Client: The target is a peptidase from metagenomes, possibly just one domain of it: MINPTGGNVRRDAHGLGYFGSPREKMENGRIKRYRHRGRDYVCIPGQEVYIPFTAIPIRRKNPCEGYHGVIFRGRGIVGTLFYVQIEDSIINTELKEGDVIGIAEDISKKYEGVIPHVHYQIDKIDPELLISIYRMLRGRI

My starting nanobody, numbered sequentially like the target: EVQLVESGGGVVQPGGSLRLSCVASRITSNTRVMAWYRQTPGNQRDWLATINKDYWKFYADSVKGRFTVSRDNAKNTVYLQMNSLRPEDTALYYCRDFNSQYWGQGTLVTVSS

Backbone model:
């Protein structure tokens, strides 16, 4: 799979953009700690965003007010991209790895200290795919 | 090297219209992703609109419904039609070529009575 923006992994005042990086938020006056659920790639607002692997965009999923996203499925994976505007015409159409899925938005306008980025998340993985990957890694010795 | 020249800026009253132009000097025209931004003093550039090679058009929420991006590949030109202008639209306007990541020099728009 490819980098959807070509940018570096996010690093800003709110932490690293890697999956599992520590995060904090205020909830009911208390600090709640959690882990990042995806991978954030730095973007330039208005740039084209590319689908990371051959898949079908199946529906919109908006992360917050004023910002957009898309769920896509293929190759035994269900993935999500946030902070991307899409055309309705791509829904239910197969996109090849590296095809344009949409245009990067500017999430830095919503949250102070956040740099512009696209959030990439894997929601579901076929167990057979995971088993095959694990067997390949163990077989390298 | 691609050079980008913005033009069409000026002084206009609230509710008025302007059309900005961005001319690229060295075009492989039909593969380019072109975008418009604006900047006020002391602030970073704000993305406004993008047009891709397939004439897909995308807009920031702040200008959706008021601004229209378009292109004329035969003239190597991208346009920003700005309608219903407001004082907060006063800024230096830039175009950008994403294929080569070049910026233009900017054209000033002033909206005031």
């Amino acid at each position: 799979m490819i980098n959807p923006t070509g940018g570096n992994v996010r690093r800003d005042a709110h932490g690293l953009g890697y999956f599992g990086s520590p995060r904090e938020k205020m909830e009911n006056g208390r600090i709640k700690r959690y882990r990042h659920r995806g991978r954030d790639y730095v973007c330039i607002p208005g740039q084209e965003v590319y689908i990371p692997f051959t898949a079908i965009p199946i529906r919109r999923k908006n992360p917050c007010e004023g910002y957009h996203g898309v769920i896509f499925r293929g190759r035994g994976i269900v993935g999500t991209l946030f902070y991307v505007q899409i055309e309705d015409s791509i829904i239910n159409t197969e996109l090849k790895e590296g095809d344009v899925i949409g245009i990067a938005e500017d999430i830095s306008k919503k949250y102070e200290g956040v740099i512009p980025h696209v959030h990439y998340q894997i929601d579901k993985i076929d167990p057979e795919l995971l088993i095959s990957i694990y067997r390949m890694l163990r077989g390298r010795i | 090297e691609v050079q980008l020249v913005e033009s069409g800026g000026g002084v206009v009253q609230p509710g008025g219209s302007l059309r900005l132009s961005c001319v690229a000097s060295r075009i492989t025209s039909n593969t380019r992703v072109m975008a418009w931004y604006r900047q006020t003093p002391g602030n970073q550039r704000d993305w406004l609109a993008t047009i891709n090679k397939d004439y897909w058009k995308f807009y920031a929420d702040s200008v959706k419904g008021r601004f229209t991006v378009s292109r004329d590949n035969a003239k190597n030109t991208v346009y920003l039609q700005m309608n219903s202008l407001r004082p907060e639209d006063t800024a230096l306007y830039y175009c950008r070529d994403f294929n080569s990541q070049y910026w233009g020099q900017g054209t000033l728009v002033t909206v005031s009575s």

Consultant: Every structure and change in binding I describe is computed, not measured.

Client: I'm deciding whether to order the K57→R variant. Does it bind better or worse than the starting design?

Consultant: Neither, it's predicted to be about the same. The binder's K57, in CDR2, only grazes the target's E87, and arginine does likewise. Both are positive, but neither forms a salt bridge with that glutamate. We keep K57.

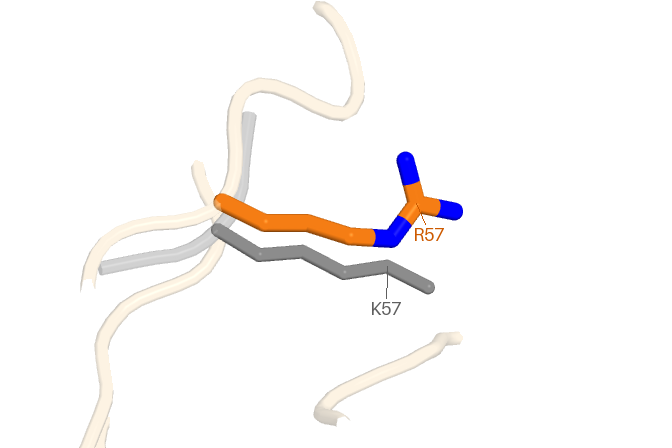
K57→R, with no target residue near enough to draw; close-ups show the old side chain in gray, the new in orange and target residues in blue. These views use one predicted model apiece and draw its polar contacts as dashes; the text goes by what most predictions agree on, which may be fewer bonds.

Client: Say we engineer Y59→F into CDR2. Gain, loss, or no real change?

Consultant: No real change is predicted. The binder's Y59 hydrogen-bonds to the target's Q85 through its backbone, and phenylalanine preserves that bond. The tyrosine hydroxyl seems dispensable, but removing it earns nothing, so Y59 stays.

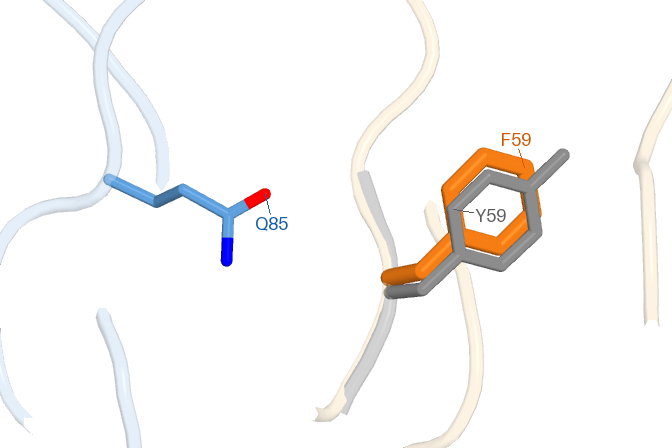
Y59→F beside the target's Q85.

Client: Would ordering Y59→K give me a better binder than I have now?

Consultant: No, a far worse one by prediction. Tyrosine makes the backbone bond to the target's Q85, whereas with lysine the binder can't be placed reliably. Lysine has the same backbone atoms, so the side chain evidently matters too. Perhaps a ring steadies this stretch, or the positive charge is unwelcome. We keep tyrosine.

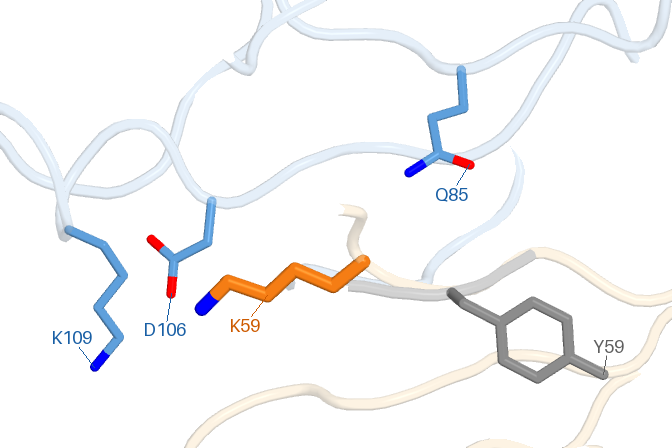
Y59→K laid onto the earlier design's pose, with the target's Q85, D106 and K109.

Client: Would N52→D bind more weakly than the best design so far, or more strongly?

Consultant: Much more weakly, the prediction says. The binder's N52, in CDR2, hydrogen-bonds to the target's E48, and the aspartate variant has no dependable modelled arrangement. Aspartate is similar in shape, but it replaces a hydrogen-bond donor with a negative charge, which probably repels the glutamate. N52 stays.

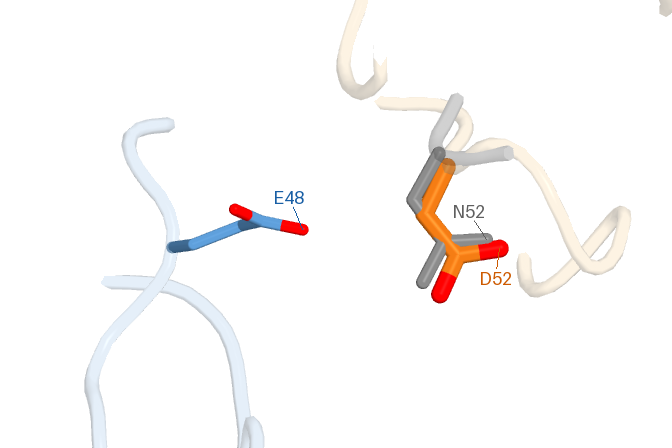
N52→D with the target's E48.

Client: What about F58→Y, also in CDR2? Better or worse?

Consultant: Worse; predicted binding drops. The binder's F58 lies against the target's Q85, I86, E87 and I103. Tyrosine loses I86 and reaches G102, with no hydrogen bond to show for its hydroxyl. I'd infer that the extra bulk is awkward here, and we pass on it.

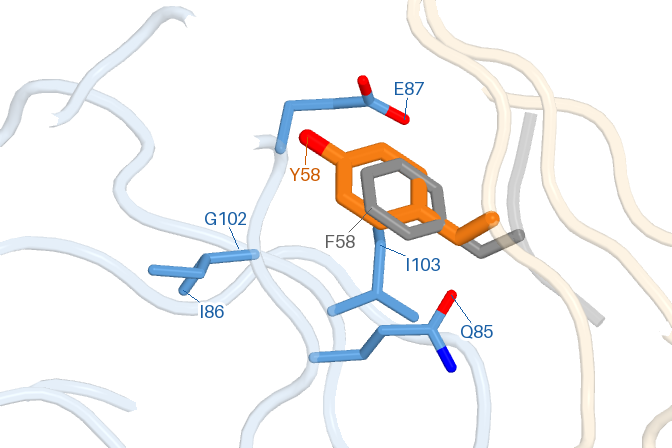
F58→Y among the target's Q85, I86, E87, G102 and I103.

Client: Suppose we put V33→S into CDR1. Gain, loss, or no real change?

Consultant: A predicted gain. The binder's V33 rests against the target's E48, offering only hydrocarbon to a charged residue. Serine keeps the contact and adds a hydrogen bond, so a small polar group is plausibly the better neighbor. This becomes the best design so far.

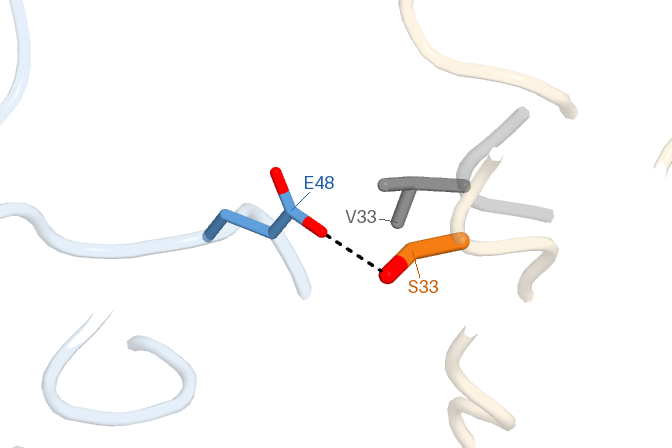
V33→S next to the target's E48.

Client: Would adding T50→D give me a better binder?

Consultant: No, the prediction is far worse. The binder's T50, in CDR2, hydrogen-bonds to the backbone of the target's G46 and leans on I103. With aspartate, no trustworthy complex emerges. It lacks threonine's hydroxyl and methyl, and burying a charge beside an isoleucine is probably costly. We keep T50.

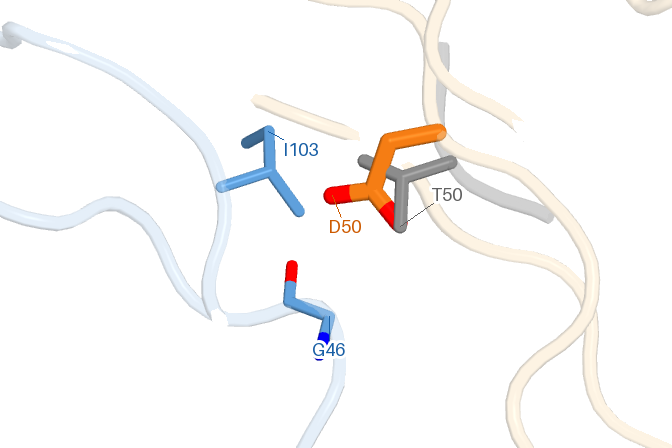
T50→D with the target's G46 and I103.

Client: Would F98→M, in CDR3, bind more weakly or more strongly?

Consultant: More strongly, by prediction. The binder's F98 covers the target's I44, G46 and Q47. Methionine retains G46 and Q47 but gives up I44, and the binder's W47 also loses touch with the target's I103. Those losses don't explain an improvement, though a flexible hydrophobic chain may settle more easily than a rigid ring. M98 joins S33 in the best design so far.

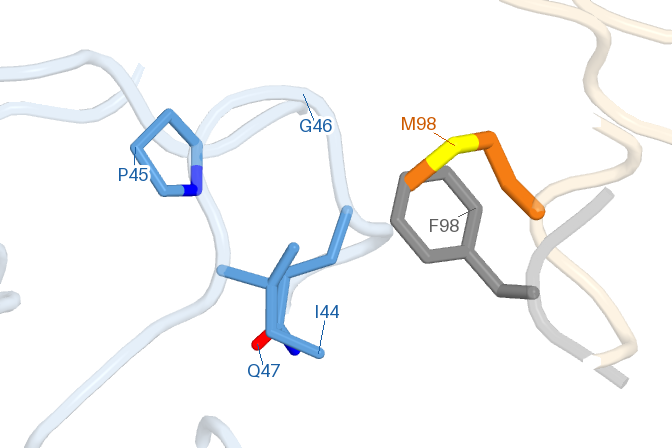
F98→M with the target's I44, P45, G46 and Q47.

Client: I'm considering F58→R on that design. Better or worse?

Consultant: Far worse; predicted binding falls sharply. Arginine forms a salt bridge with the target's E87 and still meets I103, but abandons phenylalanine's contacts with Q85 and I86.

Elsewhere, the binder's Q44 and N52 gain hydrogen bonds to the target's S108 and E48 respectively, and its W47 regains I103. Meanwhile the binder's S33, D46 and W56 lose their packing against the target's E48, K109 and E87 respectively. The long, charged side chain may be shifting the whole fit, at a cost the salt bridge can't repay. We drop it.

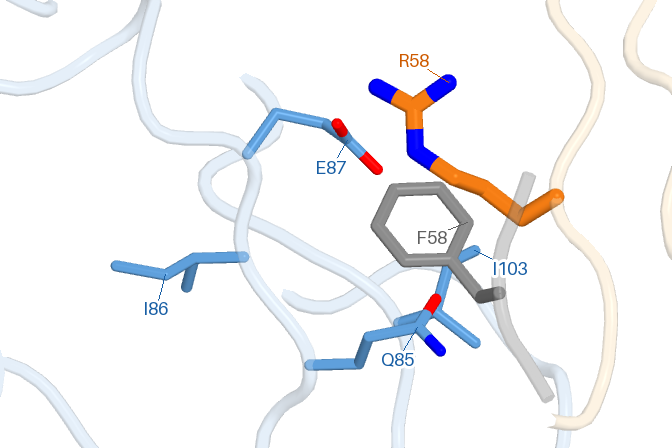
F58→R among the target's Q85, I86, E87 and I103.

Client: Say we engineer F58→A instead. Gain, loss, or no real change?

Consultant: A gain, as modelled. Alanine keeps the target's Q85 and I103 while letting go of I86 and E87. The binder's T50 now nestles against the target's G46, and its N52 both touches and hydrogen-bonds to E48, although S33 loses its own bond to that glutamate.

Taken with tyrosine and arginine, this suggests that bulk at position 58 hinders the neighboring residues from seating well. The best design so far now carries S33, M98 and A58.

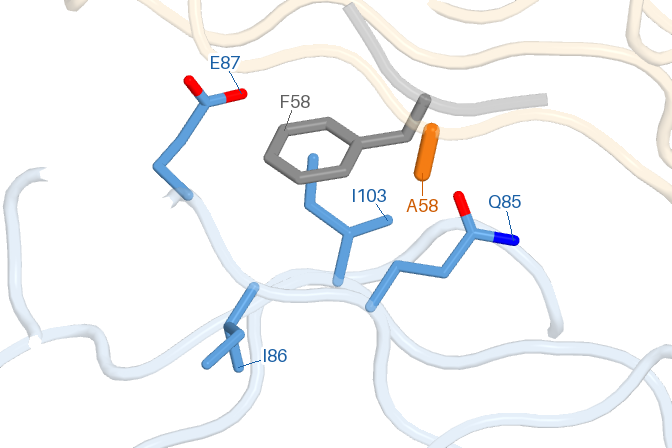
F58→A with the target's Q85, I86, E87 and I103.

Client: Would ordering K57→R on this background give me a better binder?

Consultant: No, an equivalent one by prediction. The binder's K57 now hydrogen-bonds to the target's E87, but through its backbone, and arginine does the same. That probably explains why the swap matters so little. K57 stays.

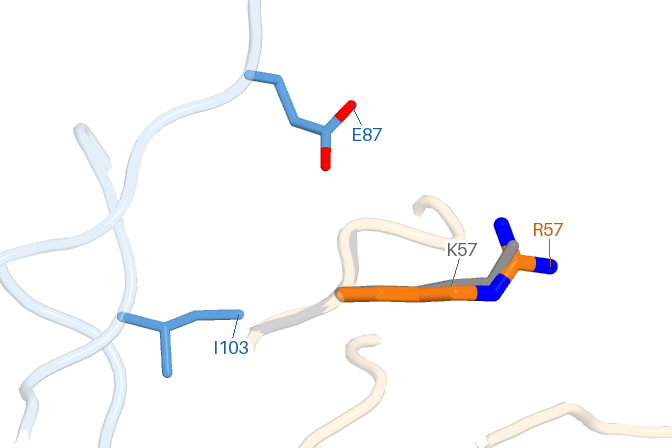
K57→R with the target's E87 and I103.

Client: Would W56→F, in CDR2, be weaker or stronger?

Consultant: Probably neither; the predictions are roughly equal. The binder's W56 spreads over the target's E87, I90, V100, I101 and G102. Phenylalanine covers much the same patch, trading I101 for I103. Either aromatic seems adequate for this largely hydrophobic surface, and we keep tryptophan.

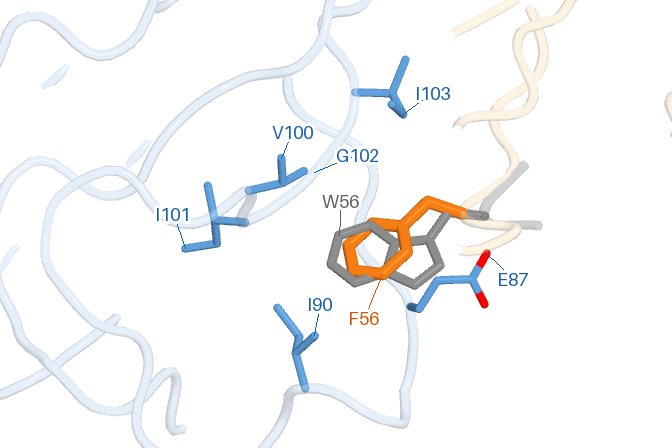
W56→F against the target's E87, I90, V100, I101, G102 and I103.

Client: If I order S33→N, does it bind better or worse?

Consultant: Neither, predicted binding is about level. The binder's S33 at this point simply touches the target's E48, and asparagine adds a hydrogen bond. The binder's K53 also gains a salt bridge to E48, while its N52 stops nestling against it. The contacts around this glutamate seem to be reshuffled without net benefit, so S33 stays.

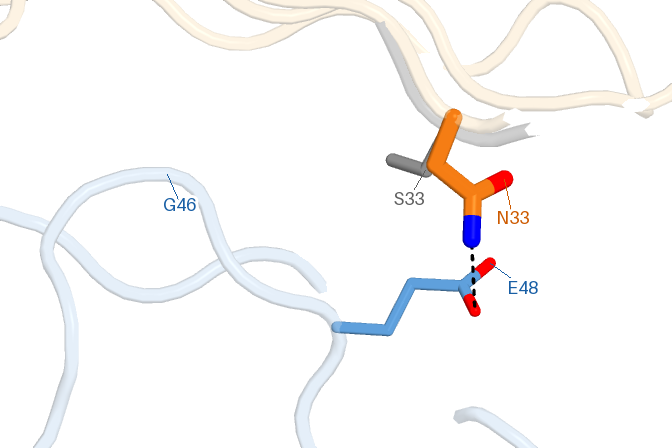
S33→N near the target's G46 and E48.

Client: And with Y59→H, is there a gain, a loss, or no real change?

Consultant: No real change is expected. Histidine maintains the backbone hydrogen bond to the target's Q85. Like phenylalanine, and unlike lysine, it has a flat ring, which supports the idea that a ring suits this position. We retain Y59.

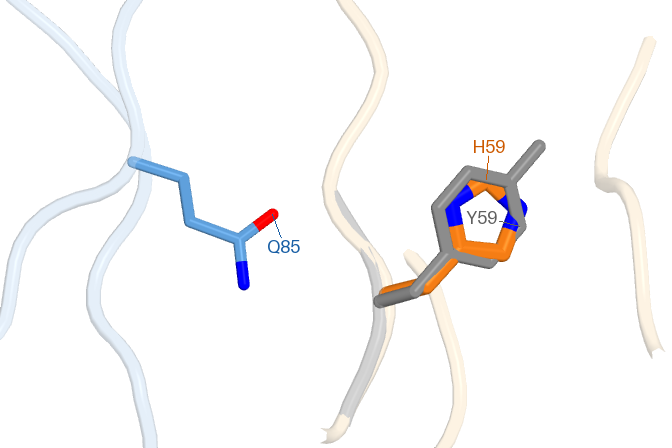
Y59→H beside the target's Q85.

Client: Would ordering Y55→M give me a better binder?

Consultant: No, a comparable one in the prediction. Neither tyrosine nor methionine at this CDR2 position makes lasting contact with the target, so there is presumably little to win or lose. Y55 stays.

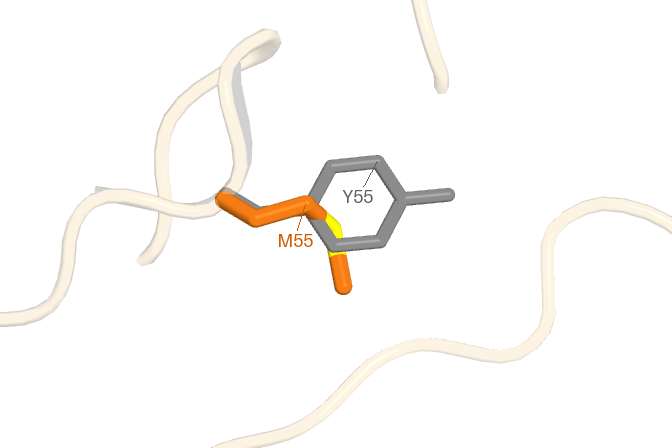
Y55→M, with no target residue near enough to draw.

Client: Which design is best overall?

Consultant: The one combining V33→S, F98→M and F58→A. It is predicted to bind far better than the start, with a confidently modelled interface.

Its sequence is: EVQLVESGGGVVQPGGSLRLSCVASRITSNTRSMAWYRQTPGNQRDWLATINKDYWKAYADSVKGRFTVSRDNAKNTVYLQMNSLRPEDTALYYCRDMNSQYWGQGTLVTVSS

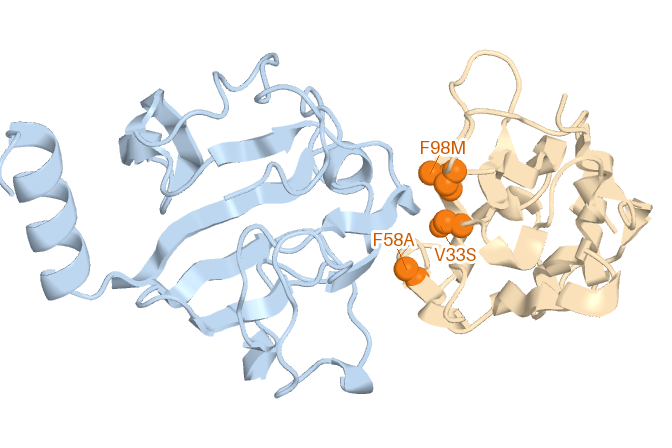
The final complex, with the target in pale blue, the binder in pale orange and the side chains that differ from the start as orange spheres.

Client: So what does this target want from a binder?

Consultant: The predictions favor neutral hydrogen-bond donors facing the target's E48: serine or asparagine at binder position 33, and asparagine at 52. They favor threonine at 50 against the target's G46 and I103, and methionine over phenylalanine at 98 against G46 and Q47.

Along CDR2, they favor an aromatic at 56 for the patch around the target's I90 and V100, little bulk at 58, and a ring at 59. The backbone at 57 and 59 supplies hydrogen bonds to the target's E87 and Q85.

The binder's framework also takes part, though no variant tests it. Y37 bonds to the backbone of the target's P45, W47 lies against P45, G46 and E105, D46 forms a salt bridge with K109, and D61 touches G66.

The predictions argue against aspartate at binder positions 50 and 52, lysine at 59, and tyrosine or arginine at 58. Each change that puts a charge on a neutral interface position fares far worse in the modelling, even when it makes a salt bridge.